The surface this binder covers is mostly helix, with leucines set among many charged side chains, lysines and glutamates above all. A good partner has to satisfy the charges and also give the leucines something greasy to rest against. The target is the small subunit of exodeoxyribonuclease VII from Campylobacter, and the binder is a nanobody that reaches it mainly through its CDR3 loop.

Target: MQIENESFESKIDKLNELLNKLNDENLTLLDSVELYKSGTKLVKEAREMLENAKLSIQEIGGNNG

Starting binder: QVQLVESGGGLVQAGGSLRLSCAASGRTFSIDGMGWFRQAPGKERESVAAINWRDGSTHYADSVKGRFTISRDNSKNTVYLQMNSLKPEDTAVYYCAAALIFDGLKPEFYSYWGQGTQVTVSS

Modelled complex:
């Protein structure tokens, strides 16, 4: 249970670092494009983690049959 | 814009060793990690090893664990791959890659790639 929360928090930490890099005034366009690509991958992975957690909650809630 | 140059590839007998080097230049202050990947003819590129630039942690594919060691030179933007106990199955072009956001061995997070260096292990 802690491991899964740490993995999601790790993705959020990486997204925060990405945002800090995007605010760098010395950022090149090429680096911006690469950071954007990485960001979309991080968001996709984070959404998958939330969807898996949502499915687990739905199964717990369905046990009162 | 980060430039990566690999060196150290070559022909070696099975059971032998090679040390690959990858020098990074350009805007290297933005790099969060570096890794080694390889591609044999007709196969997909696969992950070999990676090192987190911030905390120094290392990551290895199961196929090379215990035989290969990734390391870095703190005084230079250079990463090394020490390859011991080489097998014919290790024959491939080895690519160095750099990540602006490090997420281990996942190739999709690597933004800059070197030209590759050939490693051939004869039986």
């Amino acid at each position: 249970m802690q491991i899964e929360n740490e993995s999601f928090e790790s993705k959020i930490d990486k997204l925060n670092e990405l945002l800090n890099k995007l605010n760098d005034e010395n950022l090149t366009l090429l680096d911006s494009v690469e950071l954007y690509k990485s960001g979309t991958k991080l968001v996709k992975e984070a959404r998958e983690m939330l969807e898996n957690a949502k499915l687990s909650i739905q199964e717990i809630g369905g046990n009162n049959g | 814009q980060v430039q990566l140059v690999e060196s150290g590839g070559g022909l070696v007998q099975a059971g032998g060793s090679l040390r690959l080097s990858c020098a990074a230049s350009g805007r290297t202050f933005s790099i969060d990690g570096m890794g080694w990947f390889r591609q044999a003819p007709g196969k997909e590129r696969e992950s070999v090893a990676a090192i987190n630039w911030r905390d120094g942690s290392t990551h290895y594919a199961d196929s090379v664990k215990g035989r290969f060691t990734i390391s870095r030179d703190n005084s230079k933007n250079t990463v090394y791959l020490q390859m011991n106990s080489l097998k014919p199955e290790d024959t491939a072009v080895y690519y160095c890659a750099a990540a602006l956001i490090f997420d281990g061995l996942k190739p999709e997070f690597y933004s800059y790639w070197g030209q590759g260096t050939q490693v051939t292990v004869s039986s």

A computer model built every complex described here, and the binding outcomes were predicted from those models, not measured. Whether any of these designs really binds is unknown. Each variant was compared with the best design so far, which I'll call the parent.

## Variant 1: three places in CDR3

The changes were F to D at position 102, D to Q at position 103 and Y to L at position 112. In the parent, the backbone of F102 hydrogen-bonded to the target's K14, D103 formed salt bridges with K11 and K14 but sat near the like-charged E45, and Y112 hydrogen-bonded to D31.

The triple variant, modelled in complex with the target, was seemingly no different as a binder, so the parent stayed. D102 kept the backbone bond, Q103 hydrogen-bonded to K11 and packed against L42, and L112 found no lasting partner. Perhaps Q103's new contacts offset some of the losses, but the model can't separate the three changes.

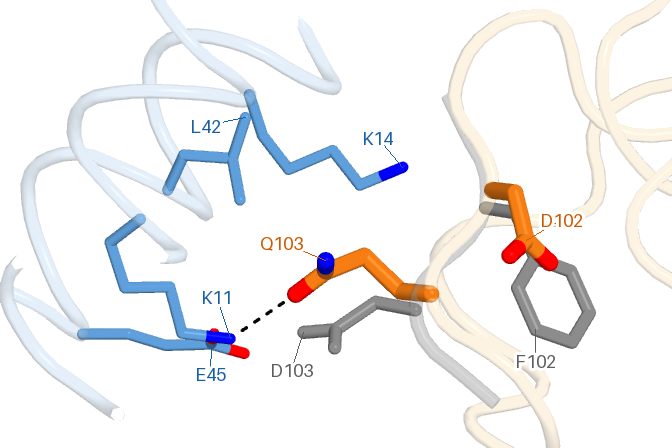
F to D at position 102 and D to Q at position 103, old side chains gray and new ones orange, near target residues K11, K14, L42 and E45 in blue. In every panel, a dashed line is a polar contact in that particular model; only those that persist from model to model count as bonds in the text.

## Variant 2: CDR2 and CDR3 together

Here the changes were R to F at position 54, D to N at position 103 and F to Q at position 109. R54, in CDR2, held a salt bridge with the target's E17. D103 paired with K11 and K14, and F109 lay against S38, K41 and L42.

When these changes were introduced into the parent, predicted binding declined, and they were dropped. The model gave no trustworthy placement for the variant, so there are no new contacts to read. One plausible reason is that phenylalanine at 54 can't replace arginine's positive charge opposite E17.

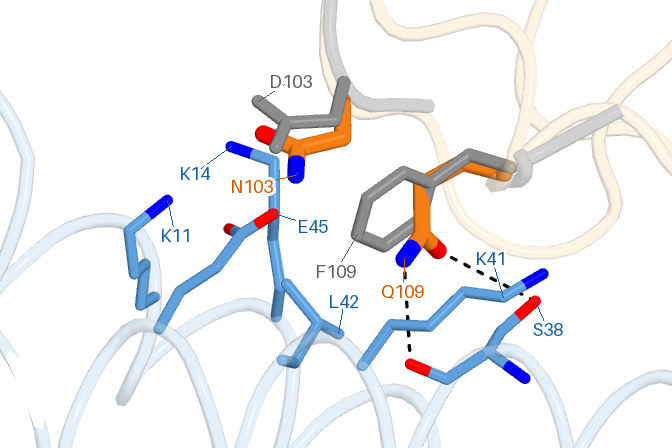
F to Q at position 109 and D to N at position 103, beside target residues K11, K14, S38, K41, L42 and E45.

## Variant 3: CDR1 and CDR3

Next came R to K at position 27, L to F at position 100 and D to S at position 103. R27, in CDR1, bonded through its side chain to the backbone of the target's N26, packed on T28 and formed a salt bridge with D31. L100 packed on D31 and L35 while its backbone bonded to K21. D103 again paired with K11 and K14.

The model suggested that this set left affinity lower than before, and the parent stood. The pose was too uncertain to interpret. Phenylalanine is bulkier than leucine, so it may have fitted poorly at 100.

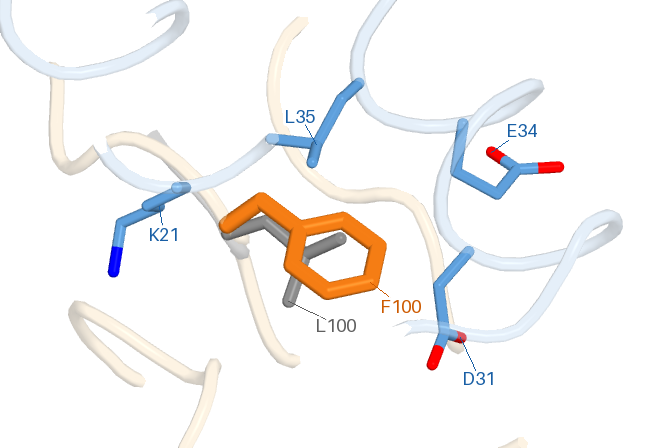
L to F at position 100, with target residues K21, D31, E34 and L35.

## Variant 4: positions 29 and 111

This variant carried F to I at position 29 and S to D at position 111. F29, in CDR1, only grazed the target's D24. S111, in CDR3, packed against E34 and hydrogen-bonded to it.

Swapped into the parent, the pair impaired predicted binding and was not kept. No reliable interface emerged, but D111 would bring a negative charge towards the negative E34, a likely source of repulsion.

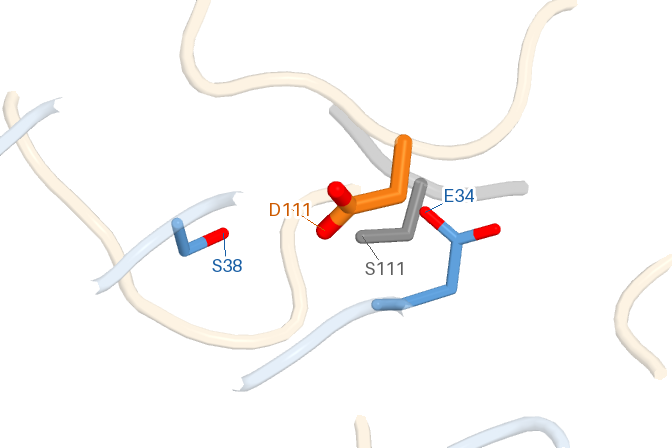
S to D at position 111, near target residues E34 and S38.

## Variant 5: a smaller 27, a different base at 106

The changes were R to S at position 27, K to R at position 106 and S to G at position 111. R27 had the N26, T28 and D31 contacts already described. K106, in CDR3, formed a salt bridge with the target's E45 despite lying near the like-charged K11, and S111 touched E34.

With these installed, the binder was expected to prove superior, and this variant became the parent. S27 and G111 made only slight contact with D31 and E34, while R106 kept K106's salt bridge. D103 lost K11 but kept K14. Elsewhere, I101 gained packing on L35, and Y112 on E34. Those gains may have outweighed the losses, though which change brought them is unclear.

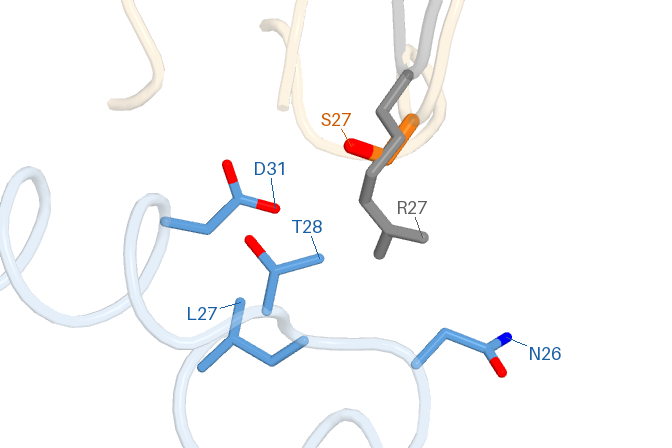
R to S at position 27, with target residues N26, L27, T28 and D31.

## Variant 6: positions 32, 54 and 101

On the new parent, the changes were D to E at position 32, R to Y at position 54 and I to Q at position 101. D32, in CDR1, paired with the target's K21 but sat near the like-charged E17. R54 packed on E17 and formed a salt bridge with it. I101, in CDR3, lay among K14, E17, L18, K21, L35 and S38.

The variant, modelled in complex with the target, was seemingly a far weaker binder, and the parent remained. With no dependable pose, the reason is a guess: glutamine's polar side chain suits the leucine-lined patch under 101 less well than isoleucine does.

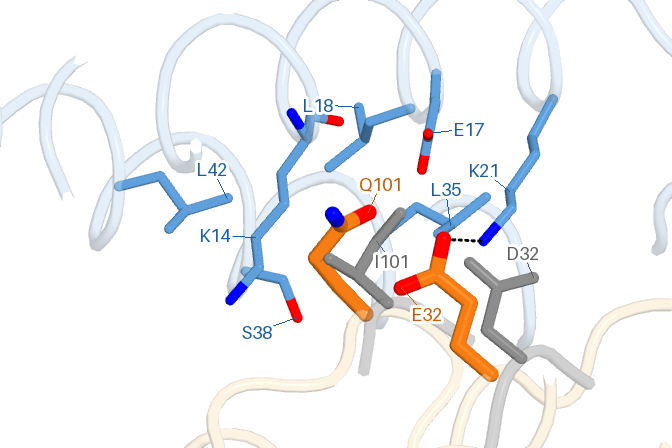
I to Q at position 101 and D to E at position 32, around target residues K14, E17, L18, K21, L35, S38 and L42.

## Variant 7: positions 29, 108 and 112

Now F to T at position 29, E to W at position 108 and Y to E at position 112. F29 packed on the target's N26. E108, in CDR3, packed on K41 and bonded to it through its backbone, with E45 close by. Y112 hydrogen-bonded to D31 and packed on E34.

When these were introduced into the parent, predicted binding declined sharply, so nothing carried forward. The interface could not be placed with confidence. E112 would face two acids, D31 and E34, and repulsion there is a reasonable suspicion.

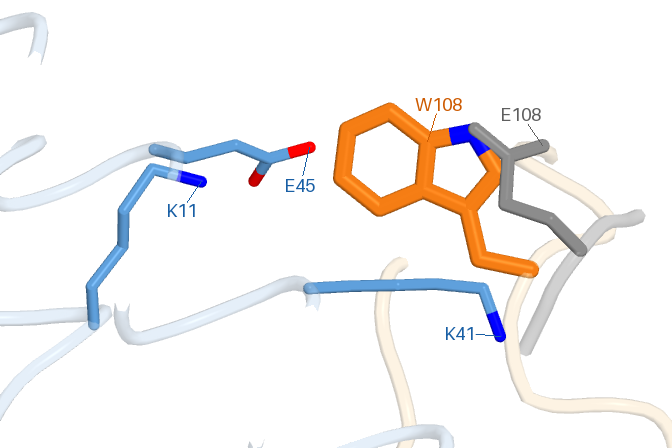
E to W at position 108, laid onto the earlier design's pose, with target residues K11, K41 and E45.

## Variant 8: positions 27, 101 and 108

The changes were S to N at position 27, I to V at position 101 and E to R at position 108. S27 made slight contact with the target's D31, I101 filled its patch around L18 and L35, and E108 held K41 as before.

The model suggested that this variant left affinity lower than before, and the parent was retained. Again the pose was unclear. Valine is smaller than isoleucine, so it may have covered the greasy patch less fully.

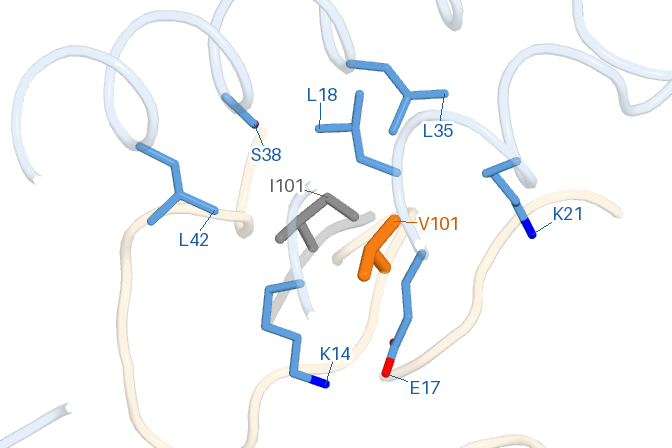
I to V at position 101, near target residues K14, E17, L18, K21, L35, S38 and L42.

## Variant 9: positions 102, 106 and 112

Here F became K at position 102, R became Y at position 106 and Y became F at position 112. F102 only brushed the target's K14. R106 had its salt bridge with E45, and Y112 its hydrogen bond to D31 and packing on E34.

Swapped into the parent, the three changes strongly impaired predicted binding and were left behind. No firm contacts could be assigned. Tyrosine lacks arginine's positive charge, so the loss of the pairing with E45 probably mattered.

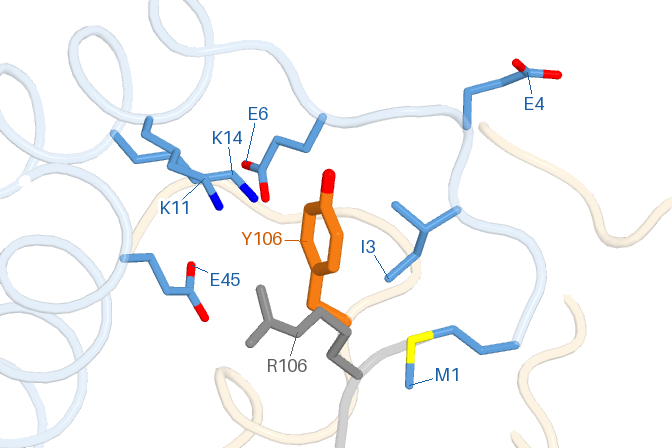
R to Y at position 106, with target residues M1, I3, E4, E6, K11, K14 and E45.

## Variant 10: positions 103 and 109

Two CDR3 changes came together: D to G at position 103 and F to Y at position 109. D103 formed a salt bridge with the target's K14 and lay near E45. F109 packed on S38, K41 and L42.

With both installed, the binder was expected to prove inferior, and the parent held. This time the contacts were readable. G103 had no steady partner. Y109 gained a hydrogen bond to E45 and kept K41 and L42, but lost S38. New backbone bonds ran from Q1 to D31 and from F102 to K14. Losing the charge pair with K14 may have cost more than these gains returned.

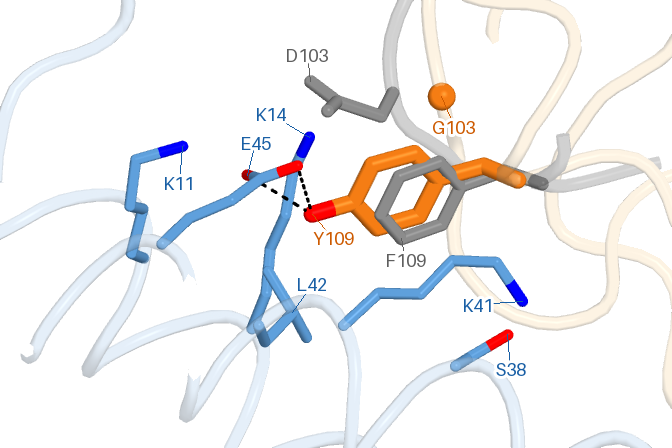
F to Y at position 109 and D to G at position 103, beside target residues K11, K14, S38, K41, L42 and E45.

## Variant 11: positions 27, 54 and 100

The changes were S to R at position 27, R to S at position 54 and L to Y at position 100. S27 barely met the target's D31, R54 paired with E17, and L100 packed on D31 and L35.

The variant, modelled in complex with the target, was seemingly a much weaker binder, and it was set aside. Its placement was unreliable. Serine at 54 has no charge to offer E17, which fits the decline, though Y100 may also have been too bulky.

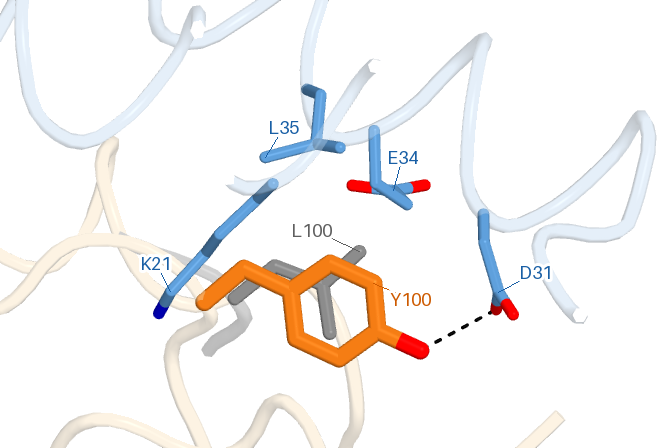
L to Y at position 100, with target residues K21, D31, E34 and L35.

## Variant 12: neighbours in CDR1

This variant had F to S at position 29 and S to L at position 30. F29 packed on the target's N26, and S30 bonded to K21 through its backbone.

When the pair was introduced into the parent, predicted binding improved, and the variant became the new parent. S29 kept only a faint contact with D24. L30 held the backbone bond and also packed on K21, D24, L27 and D31, while Q1 gained backbone bonds to T28 and D31. Leucine's larger nonpolar surface probably helped, though the two changes were never separated.

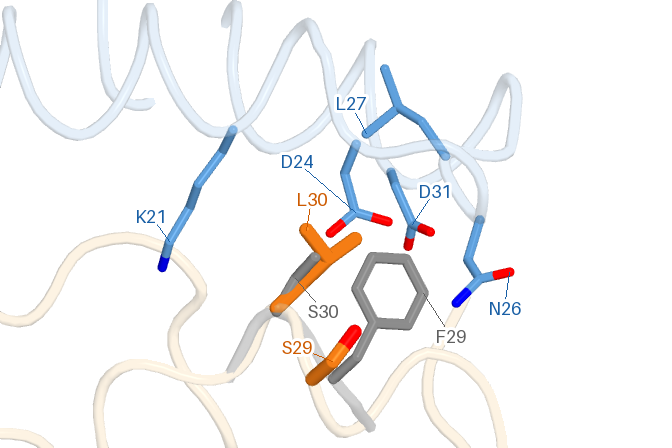
S to L at position 30 and F to S at position 29, near target residues K21, D24, N26, L27 and D31.

## Variant 13: positions 32, 101 and 102

Next were D to M at position 32, I to L at position 101 and F to H at position 102. D32 paired with the target's K21 but sat near E17. I101 packed on K14, E17, L18, L35 and S38, and F102 just reached K14.

The model suggested that the set left affinity higher than before, so it was carried forward. M32 packed on K14 and E17, L101 now reached L42, and H102 still only touched K14. R106 gained packing on E4, while L100 lost D31. Removing an acid from beside E17 may have eased repulsion, even at the cost of the K21 pair.

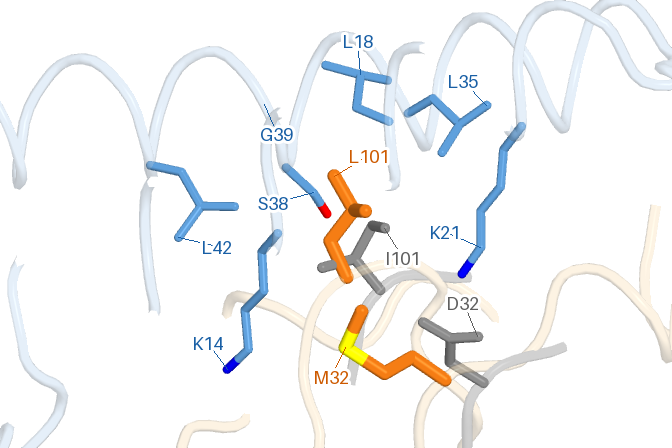
I to L at position 101 and D to M at position 32, around target residues K14, L18, K21, L35, S38, G39 and L42.

## Variant 14: positions 30, 54 and 109

The changes were L to V at position 30, R to N at position 54 and F to E at position 109. L30 packed on the target's K21, D24 and D31, R54 paired with E17, and F109 packed on S38, K41, L42 and E45.

Swapped into the parent, these strongly impaired predicted binding, and the parent stayed. V30 kept its backbone bond and touched D24 and L27, but N54 had no steady contact. E109 lost its packing and sat near the like-charged E45, a likely penalty. L100 also lost its backbone bond to K21.

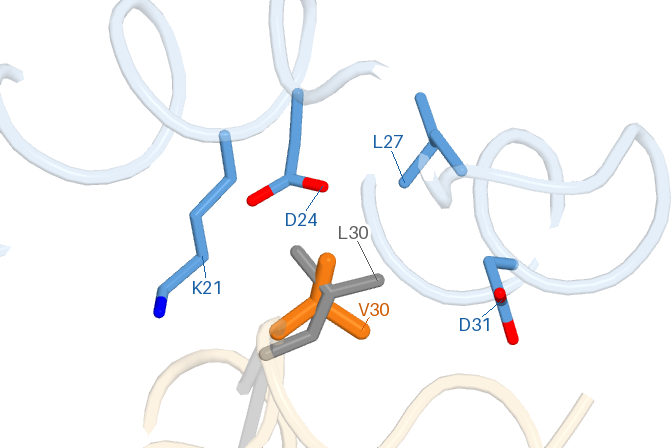
L to V at position 30, with target residues K21, D24, L27 and D31.

## Variant 15: positions 102, 106 and 109

Here H became N at position 102, R became F at position 106 and F became L at position 109. H102 grazed the target's K14, R106 formed salt bridges with E4 and E45, and F109 had its four-residue contact.

With these installed, the binder was expected to prove far inferior, and they were discarded. N102 still grazed K14, and L109 kept only K41 and L42. F106 had no steady contact: without a positive charge, it could not pair with the two glutamates.

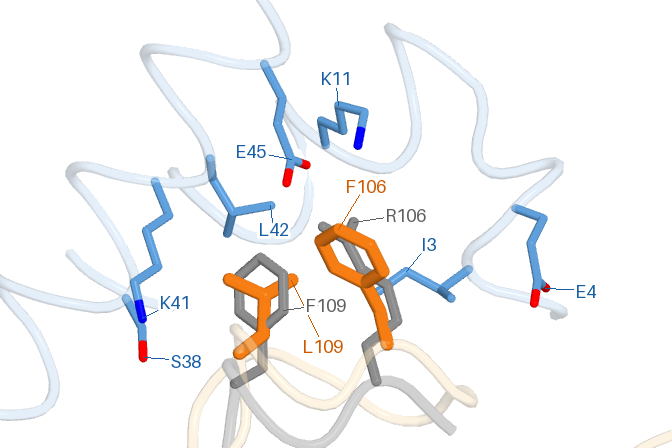
F to L at position 109 and R to F at position 106, near target residues I3, E4, K11, S38, K41, L42 and E45.

## Variant 16: three aspartates

The changes were I to D at position 31, M to D at position 32 and H to D at position 102. I31, in CDR1, barely touched the target's K21, M32 packed on K14 and E17, and H102 brushed K14.

The variant, modelled in complex with the target, was seemingly a far weaker binder, and the parent was unchanged. No trustworthy pose came back. D32 would restore an acid beside E17 and give up methionine's packing, which may explain part of the loss.

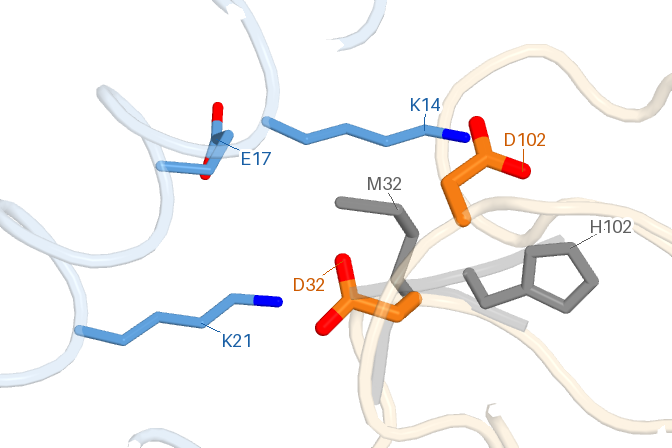
M to D at position 32 and H to D at position 102, laid onto the earlier design's pose, with target residues K14, E17 and K21.

## Variant 17: positions 100, 103 and 106

This one combined L to Y at position 100, D to N at position 103 and R to V at position 106. L100 packed on the target's E34 and L35 and bonded to K21 through its backbone. D103 paired with K14, and R106 with E4 and E45.

When these were introduced into the parent, predicted binding declined sharply, and they were rejected. The contacts could not be resolved. Asparagine and valine would remove charges from both 103 and 106, so lost salt bridges are the likeliest common thread.

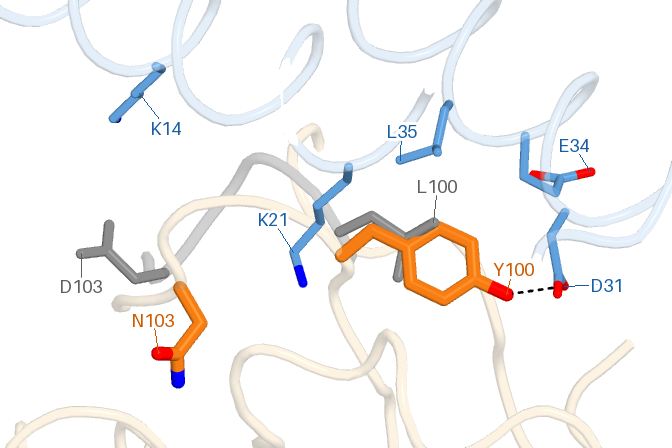
L to Y at position 100 and D to N at position 103, beside target residues K14, K21, D31, E34 and L35.

## What this target wants

The best design was therefore the parent that came out of variant 13, predicted to bind far better than the start, with moderate confidence in its interface.

Final binder: QVQLVESGGGLVQAGGSLRLSCAASGSTSLIMGMGWFRQAPGKERESVAAINWRDGSTHYADSVKGRFTISRDNSKNTVYLQMNSLKPEDTAVYYCAAALLHDGLRPEFYGYWGQGTQVTVSS

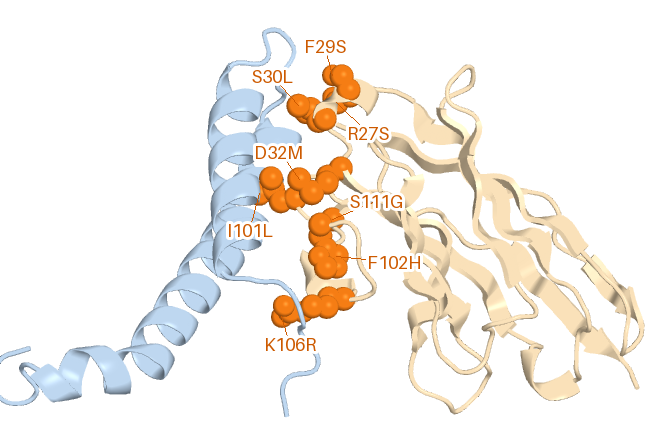
The whole final complex, target pale blue and binder pale orange, with the side chains that differ from the start as orange spheres.

Every variant changed at least two positions, so these lessons are what the predictions favor, not proof about any single residue.

At the centre, 101 favors a nonpolar side chain of full size against L18, L35 and L42: leucine came with a gain, valine and glutamine with losses. Next door, 100 favors leucine, since every variant with an aromatic there fell. In CDR1, leucine at 30 and methionine at 32 both arrived with gains.

Around that core, charge matters. Arginine at 54 faces E17, and all four uncharged replacements came with losses. Position 106 favors a positive charge for E4 and E45, and arginine served well. Aspartate at 103 pairs with K14. Its replacements usually accompanied losses, but glutamine came with no change, so that lesson is softer.

At the edge, phenylalanine at 109 outlasted glutamine, tyrosine, glutamate and leucine, and glutamate at 108 outlasted tryptophan and arginine. Small residues at 27 and 111 came with a gain, but asparagine at 27 did not. Tyrosine at 112 survived too, though leucine there came with no change.

Above all, the predictions advise against adding acids near E17, E34 or E45, giving up arginine's charge at 54 or 106, and putting polar or bulky aromatic side chains where the leucines need a close, greasy fit.